# Side-chain changes in a nanobody designed against fatty acid-binding protein 1

The nanobody covered a surface of fatty acid-binding protein 1 from Eumalacostraca where a helical segment met several strands and two glycine-containing loops. Nonpolar side chains and exposed backbone lay there alongside a few charged residues. None of these binders was made or assayed, so all structures and outcomes are computed predictions.

Target sequence: MSIAGKYVLSGNEKYADWLSAVGIPADLAAKLEAAKPSLDVTQSGNDIVIKTTAGDKNFTNTITLGKESQATLPGGIEYTVKLTLSGTTLNGTWDFGGKTGTATVEFTADGVTQTMIYNNIASKRIYSRQ

Starting nanobody: DVQLVESGGGLVQAGGSLGLSCAASGTSSKYYFWGWYRQAPGKQREMVATSFTEDDIDYADSAKGRFTISRDNAKNTVYLQMNSLKPEDTAVYYCNYFAFDDDGWMSKYWGQGTQVTVSS

Predicted structure:
């Protein structure tokens, strides 16, 4: 099973709470939680390229395994990650403006679950495979 | 269009202090926050301090206890007070300004940078 594929957001858990805790204004956090981005994921060696589309906006991130890489939250908000791949699960840390926590991205036949933890807030973004 | 103007850089001896400022013009965004980043020769640009609000502030480990970010919202200005400077702090310092539109999309703006040189 490959992590490459096309995915569409199908659910969230505590994402607006997590956004607020990391410094996003609460009313913006609610708007960003309501967005339903799609992902186009490809992998070439240690590079995972993620193309994200949300409405008329799109952006591309390249995650280089084992190295600090730029990622993007909804709204075009840039942050950094450092991730390694075990099987079809990415594990590591994220950093946004000095706030940091853990990140897990689990790929299955059904989709992708991204878990981002800050303090005691464990947020999830759940994507279905297309 | 947003313009950022930094000032306050210069040459200082180790143990000394410098204050940087950065003023933004051309914006009336409802939601915004500030950052200071630096780039030393041959290194990647790194975060120094982020002011999400006047009370929600984070520092890089290298800056904690020595640097203080502050802001004057009425003047659209951010400051970085740098104390106990070390030669390792030598870098070009950039302010940035993060503005959100009504849909929550962030635009990121950088100043042209100001050189800080710390001599031993």
């Amino acid at each position: 099973m490959s992590i490459a594929g096309k995915y569409v957001l199908s659910g969230n858990e505590k994402y607006a709470d997590w956004l607020s805790a990391v410094g996003i204004p609460a009313d913006l956090a609610a708007k960003l939680e309501a967005a339903k981005p799609s992902l186009d994921v490809t992998q070439s060696g240690n590079d995972i390229v993620i193309k994200t589309t949300a409405g008329d906006k799109n952006f591309t991130n390249t995650i280089t395994l084992g190295k600090e890489s730029q990622a993007t939250l909804p709204g075009g908000i840039e942050y950094t990650v450092k991730l390694t791949l075990s099987g079809t699960t990415l594990n590591g840390t994220w950093d946004f403006g000095g706030k940091t926590g853990t990140a897990t991205v689990e790929f299955t036949a059904d989709g992708v679950t991204q878990t981002m933890i800050y303090n005691n807030i464990a947020s999830k973004r759940i994507y279905s495979r297309q | 269009d947003v313009q950022l103007v930094e000032s306050g850089g210069g040459l200082v001896q180790a143990g000394g202090s410098l204050g940087l400022s950065c003023a933004a013009s051309g914006t009336s965004s409802k939601y915004y926050f500030w950052g200071w980043y630096r780039q030393a020769p041959g290194k990647q640009r790194e975060m120094v301090a982020t002011s999400f609000t006047e009370d929600d502030i984070d520092y890089a480990d290298s800056a904690k206890g020595r640097f203080t970010i502050s802001r004057d919202n009425a003047k659209n200005t951010v400051y970085l007070q740098m104390n106990s400077l070390k030669p390792e702090d030598t870098a070009v310092y950039y302010c940035n300004y993060f503005a959100f539109d009504d849909d929550g999309w962030m635009s990121k703006y950088w100043g042209q940078g100001t050189q800080v040189t710390v001599s031993s």

Residues are numbered sequentially along each chain, not by an antibody scheme. Each trial was built on the running best and compared with it.

Trial 1. In CDR2, D was changed to G at position 58, where the aspartate had rested against target G98 and K99. The variant ranked better and became the running best. Glycine only grazed target G97 and G98, while binder framework residue M47 gained contact with G97. Removing a charged group may have let this loop settle closer.

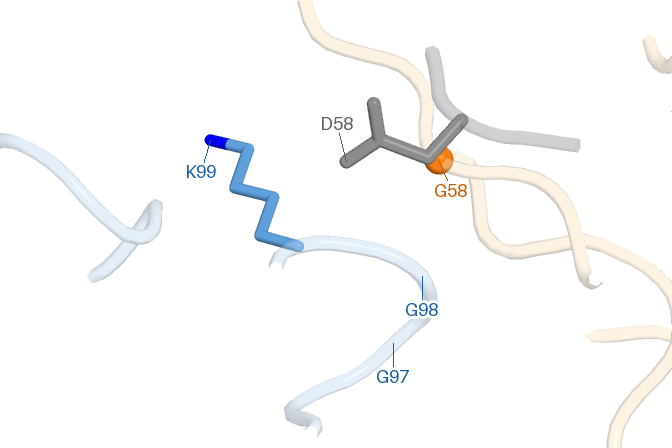
D to G at position 58, with the old side chain in gray, the new residue in orange, and target G97, G98 and K99 in blue. These views use one predicted model apiece and draw its polar contacts as dashes; the text counts only contacts that most of the models share.

Trial 2. The change was F to N at position 100, a CDR3 residue that had lain against target L28 and I77. It was predicted to be very harmful. Asparagine kept no stable contact, and binder F33 lost target G23. A small polar amide was probably a poor partner for these nonpolar side chains.

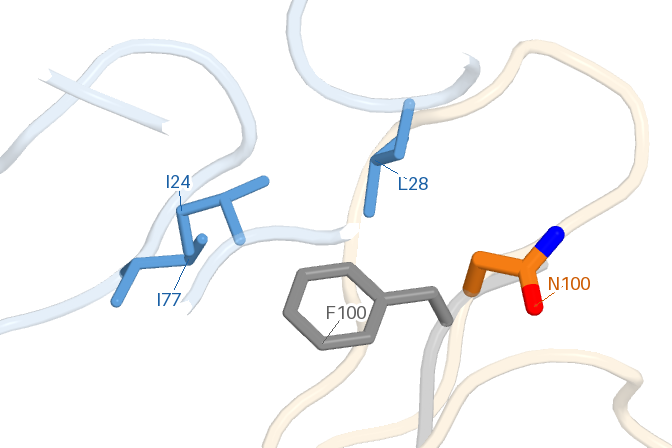
F to N at position 100, with target I24, L28 and I77.

Trial 3. Three CDR3 changes were combined: F to R at position 100, D to K at position 103 and G to A at position 104. F100 had contacted target L28 and I77, D103 had brushed target K31, and G104 had grazed target L28, L32 and G75. This design ranked far worse and could not be placed reliably on the target. A charge facing the nonpolar patch was a plausible cause, although no change was isolated.

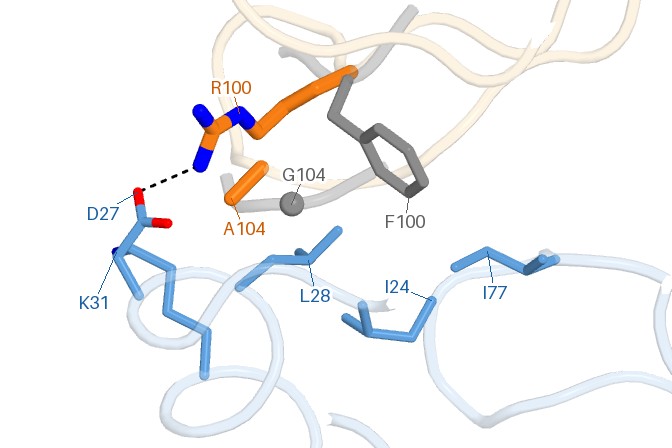
F to R at position 100 and G to A at position 104, with target I24, L28, K31 and I77.

Trial 4. W to Q at position 105 replaced a CDR3 ring that had covered target K57, F59, G75 and G76. The change was predicted to be neutral and was not kept. Glutamine retained only the K57 contact, suggesting that the wider coverage contributed little.

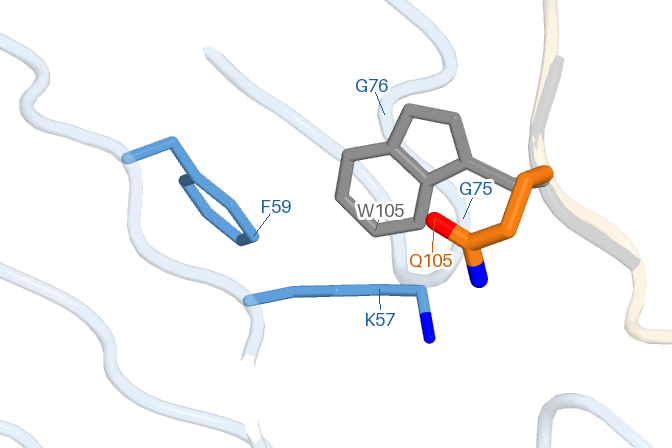
W to Q at position 105, with target K57, F59, G75 and G76.

Trial 5. The same tryptophan, spanning target K57, F59, G75 and G76, underwent a change of W to Y at position 105. The design ranked about the same, and tryptophan stayed. Tyrosine reached target K57 and G75. All three residues touched K57, which may have been sufficient here.

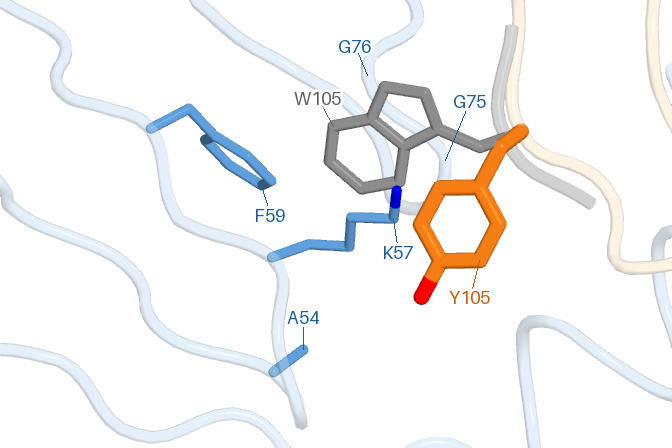
W to Y at position 105, with target K57, F59, G75 and G76.

Trial 6. In CDR1, F became M at position 33. In the running best, its ring had lain on target G23, I24 and P25. The change was predicted to be harmless but offered no gain and was dropped. Methionine only brushed target F96, so the ring's contacts appeared dispensable.

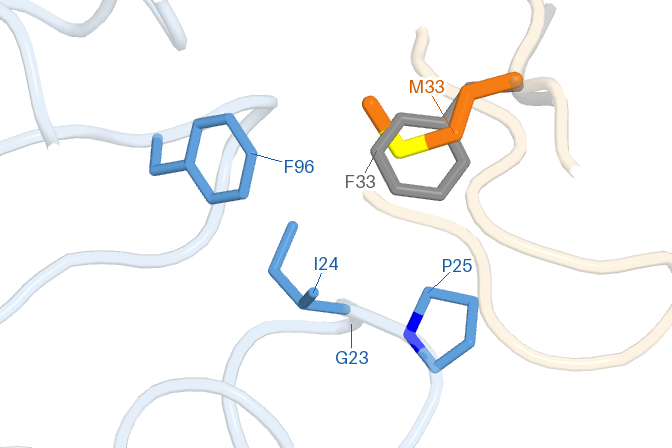
F to M at position 33, with target G23, I24, P25 and F96.

Trial 7. CDR2 received F to L at position 52, D to N at position 56 and Y to H at position 59. F52 had sat against target G23, F96, G97 and K99, D56 had formed a salt bridge with K99, and Y59 had skimmed target G97 and G98. The set was predicted to be strongly deleterious, and no reliable arrangement of the complex emerged. Losing both a ring and a charge beside K99 may have been responsible, but the effects were not separated.

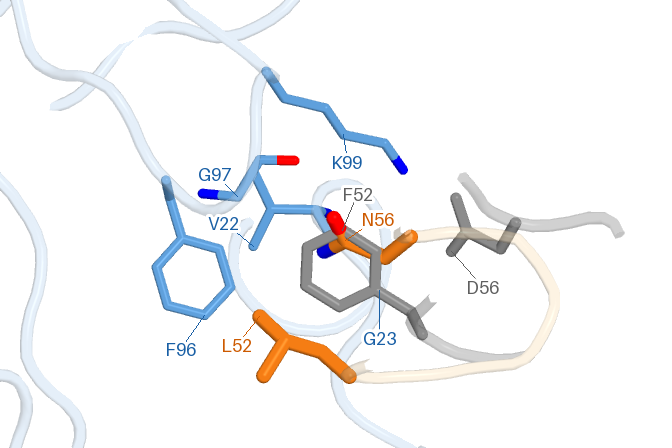
F to L at position 52 and D to N at position 56, with target G23, F96, G97 and K99.

Trial 8. G to A at position 58 added a methyl group where glycine had only grazed target G97 and G98. Predicted to be helpful, it was carried forward. Alanine rested against G98, probably filling a small space without the cost of crowding a carboxylate against the loop.

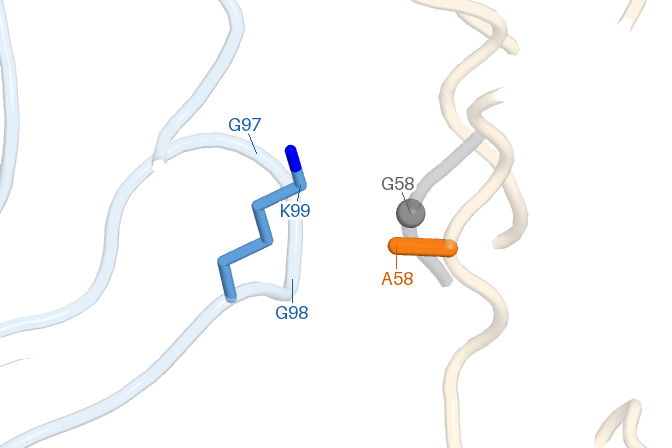
G to A at position 58, with target G97, G98 and K99.

Trial 9. F was changed to W at position 100, where the phenyl ring now touched target I24, L28 and I77. The design ranked better and became the running best. Tryptophan kept the same partners, while binder W105 gained target P74 and binder M106 gained target G76. The larger ring likely filled the nonpolar patch more fully and helped seat CDR3.

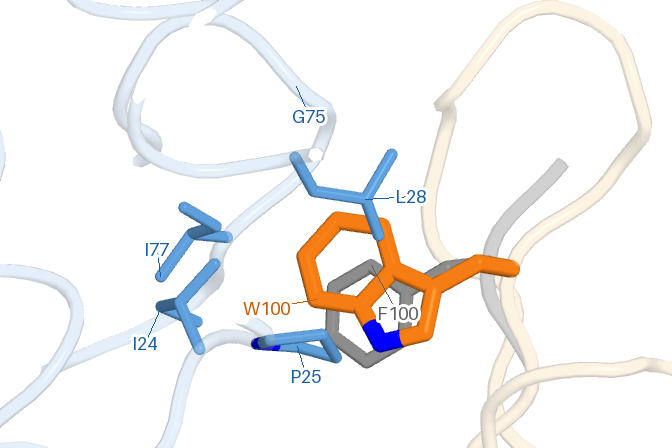
F to W at position 100, with target I24, L28 and I77.

Trial 10. The changes were Y to S at position 31, D to N at position 56 and M to L at position 106, one in each CDR. Y31 had covered target P25, D27 and L28, with a hydrogen bond to D27, and D56 had paired with target K99. M106 had lain on target G76 and I77, its backbone hydrogen-bonded to that of G75. The combination was predicted to be very harmful. S31 kept only the D27 bond, and N56 hydrogen-bonded to K99. L106 kept the backbone bond but shifted onto L28. Binder M47 and T50 lost packing against target G98 and G97, although binder F33 gained target I24. Reduced packing and the missing charge could both have mattered.

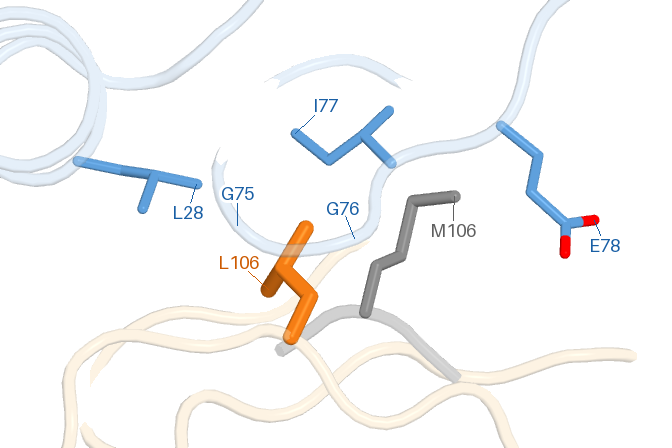
M to L at position 106, with target L28, G75, G76 and I77.

Trial 11. S to T at position 28 and S to A at position 29, in CDR1, accompanied D to E at position 102 in CDR3. None of the old residues had held a stable target contact in the running best. The set was predicted to be neutral and was not adopted. Only E102 reached the target, brushing K31, so these mild changes probably lay too far out to matter.

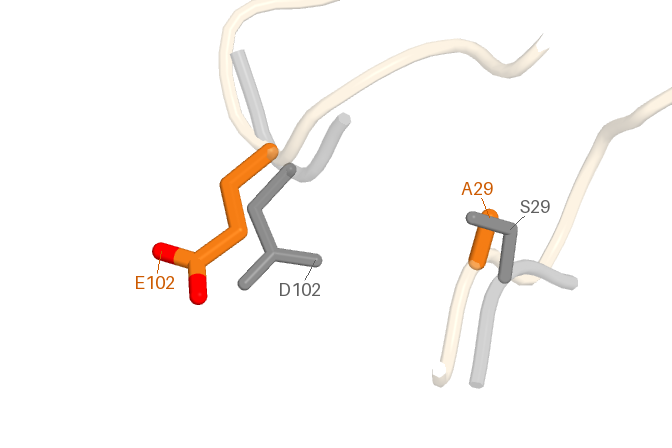
D to E at position 102 and S to A at position 29, with no target residue near enough to draw.

Trial 12. Y to L at position 31 replaced the ring that had covered target P25, D27 and L28 and hydrogen-bonded to D27. The variant ranked worse. Leucine made no lasting contact, and binder M47 lost target G98, though binder F33 gained target G23 and I24. Nonpolar character alone apparently could not replace tyrosine's reach and hydrogen bonding.

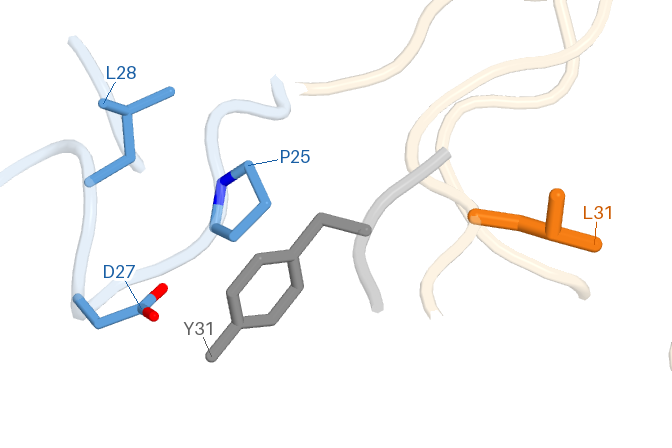
Y to L at position 31, with target P25, D27 and L28.

Trial 13. M became Y at position 106, where methionine had contacted target G76 and I77 and shared a backbone hydrogen bond with G75. The change was predicted to be strongly deleterious. Yet tyrosine kept those contacts and added a hydrogen bond to the backbone of target E78. Binder W105 lost target P74, while binder F33 gained target G23 and I24. These contacts did not explain so large a drop, though the rigid ring may have strained CDR3.

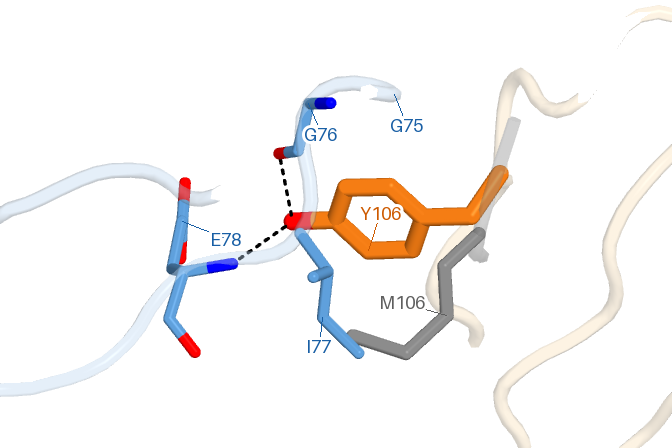
M to Y at position 106, with target G75, G76, I77 and E78.

Trial 14. This trial combined Y to F at position 31, F to S at position 52 and W to E at position 105. On the target, Y31 had engaged P25, D27 and L28; F52 had met G23, F96, G97 and K99; and W105 had covered K57, F59 and P74 through G76. The design ranked far worse, with no dependable placement on the target. Since position 105 had tolerated glutamine, losing F52 was a reasonable suspect, but the new charge or missing hydroxyl could have contributed.

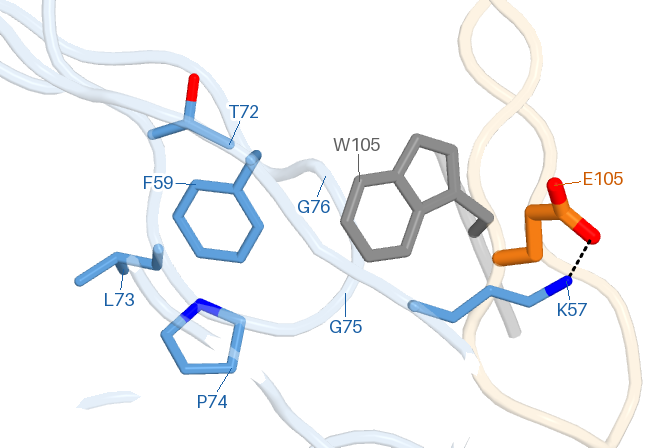
W to E at position 105, with target K57, F59, P74, G75 and G76.

Trial 15. D was changed to S at position 56, the salt-bridge partner of target K99. This was predicted to be harmful. Serine still hydrogen-bonded to K99, but a neutral hydroxyl probably could not match the attraction between opposite charges.

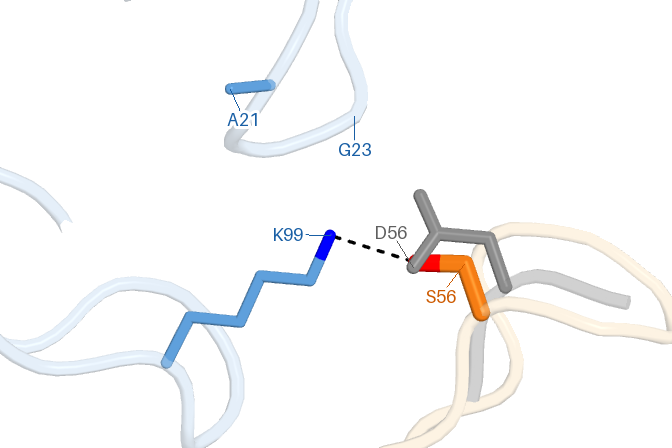
D to S at position 56, with target A21, G23 and K99.

Trial 16. F to S at position 52 was made alone, replacing the ring set among target G23, F96, G97 and K99. The result ranked far worse. Serine merely grazed G23, and binder M47 lost G97, although binder F33 picked up G23. The phenyl ring likely bridged two target loops across a gap that serine could not fill.

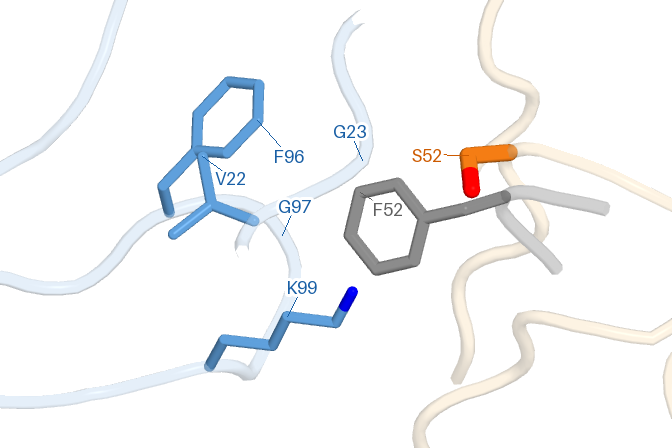
F to S at position 52, with target G23, F96, G97 and K99.

Trial 17. The changes were F to I at position 33, T to S at position 53 in CDR2 and F to R at position 98 in CDR3. F33 had by now rested on target F96, and the other two had made no stable target contact. The set was predicted to be beneficial and became the running best. I33 kept F96, S53 remained out of contact, and binder R98 hydrogen-bonded to the backbone of target E78. That bond, with a positive charge near a glutamate, was a plausible explanation, but no variant isolated it.

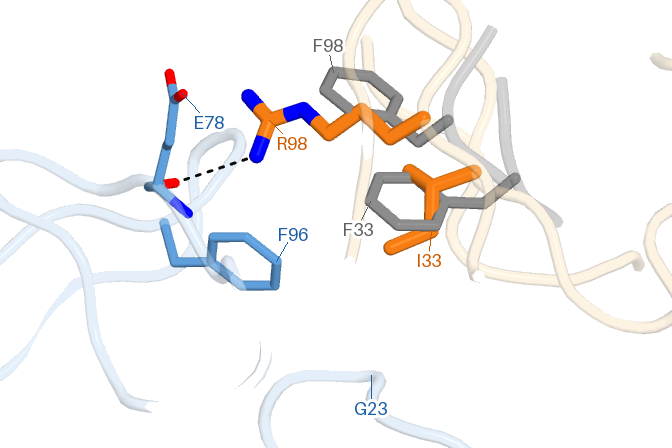
F to I at position 33 and F to R at position 98, with target G23, E78 and F96.

Trial 18. S to A at position 29 altered a CDR1 residue with no lasting target contact. The ranking was essentially unchanged, and serine stayed. Alanine likewise made no stable contact, consistent with a position outside the interface.

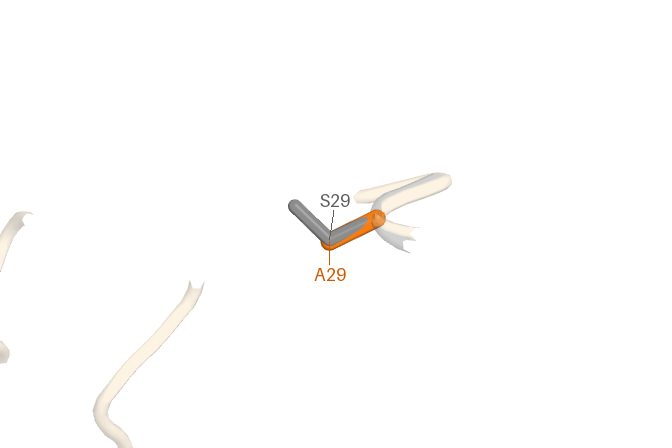
S to A at position 29, with no target residue close enough to show.

The best design overall came from trial 17. It ranked far better than the start and had a confidently predicted interface. It carried F to I at position 33, T to S at position 53, D to A at position 58, F to R at position 98 and F to W at position 100.

Final nanobody: DVQLVESGGGLVQAGGSLGLSCAASGTSSKYYIWGWYRQAPGKQREMVATSFSEDDIAYADSAKGRFTISRDNAKNTVYLQMNSLKPEDTAVYYCNYRAWDDDGWMSKYWGQGTQVTVSS

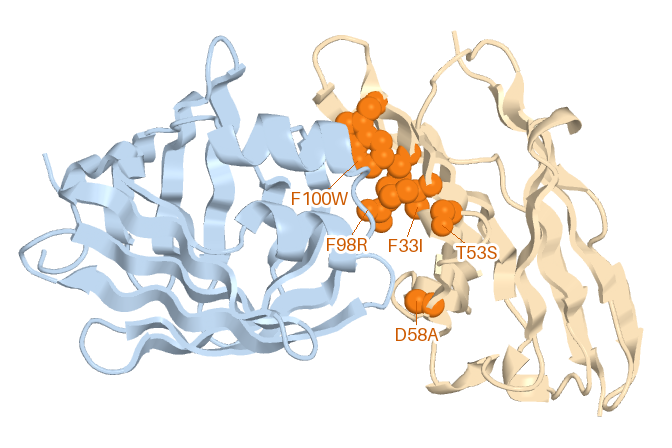
The final complex, with the target in pale blue, the binder in pale orange and side chains that differ from the start as orange spheres.

Against this target, the predictions favored three aromatic anchors on the binder: tryptophan at position 100 on the nonpolar patch around target I24 and L28, phenylalanine at position 52 between target G23 and the F96 to K99 segment, and tyrosine at position 31 on target P25 and D27. They also favored aspartate at position 56 opposite target K99, a small uncharged alanine at position 58 against target G98, and flexible methionine at position 106 along target G75 to I77. In the best model, binder M47 and T50 also held the loop at target G97, while binder R98 and K108 engaged target E78, though none of these was varied alone.

Binder positions 29, 33 and 105 tolerated the single changes tried, so broad contact did not always mark an essential residue. The predictions disfavored small polar residues at positions 52 and 100, leucine at position 31, loss of the negative charge at position 56, and a bulky tyrosine at position 106.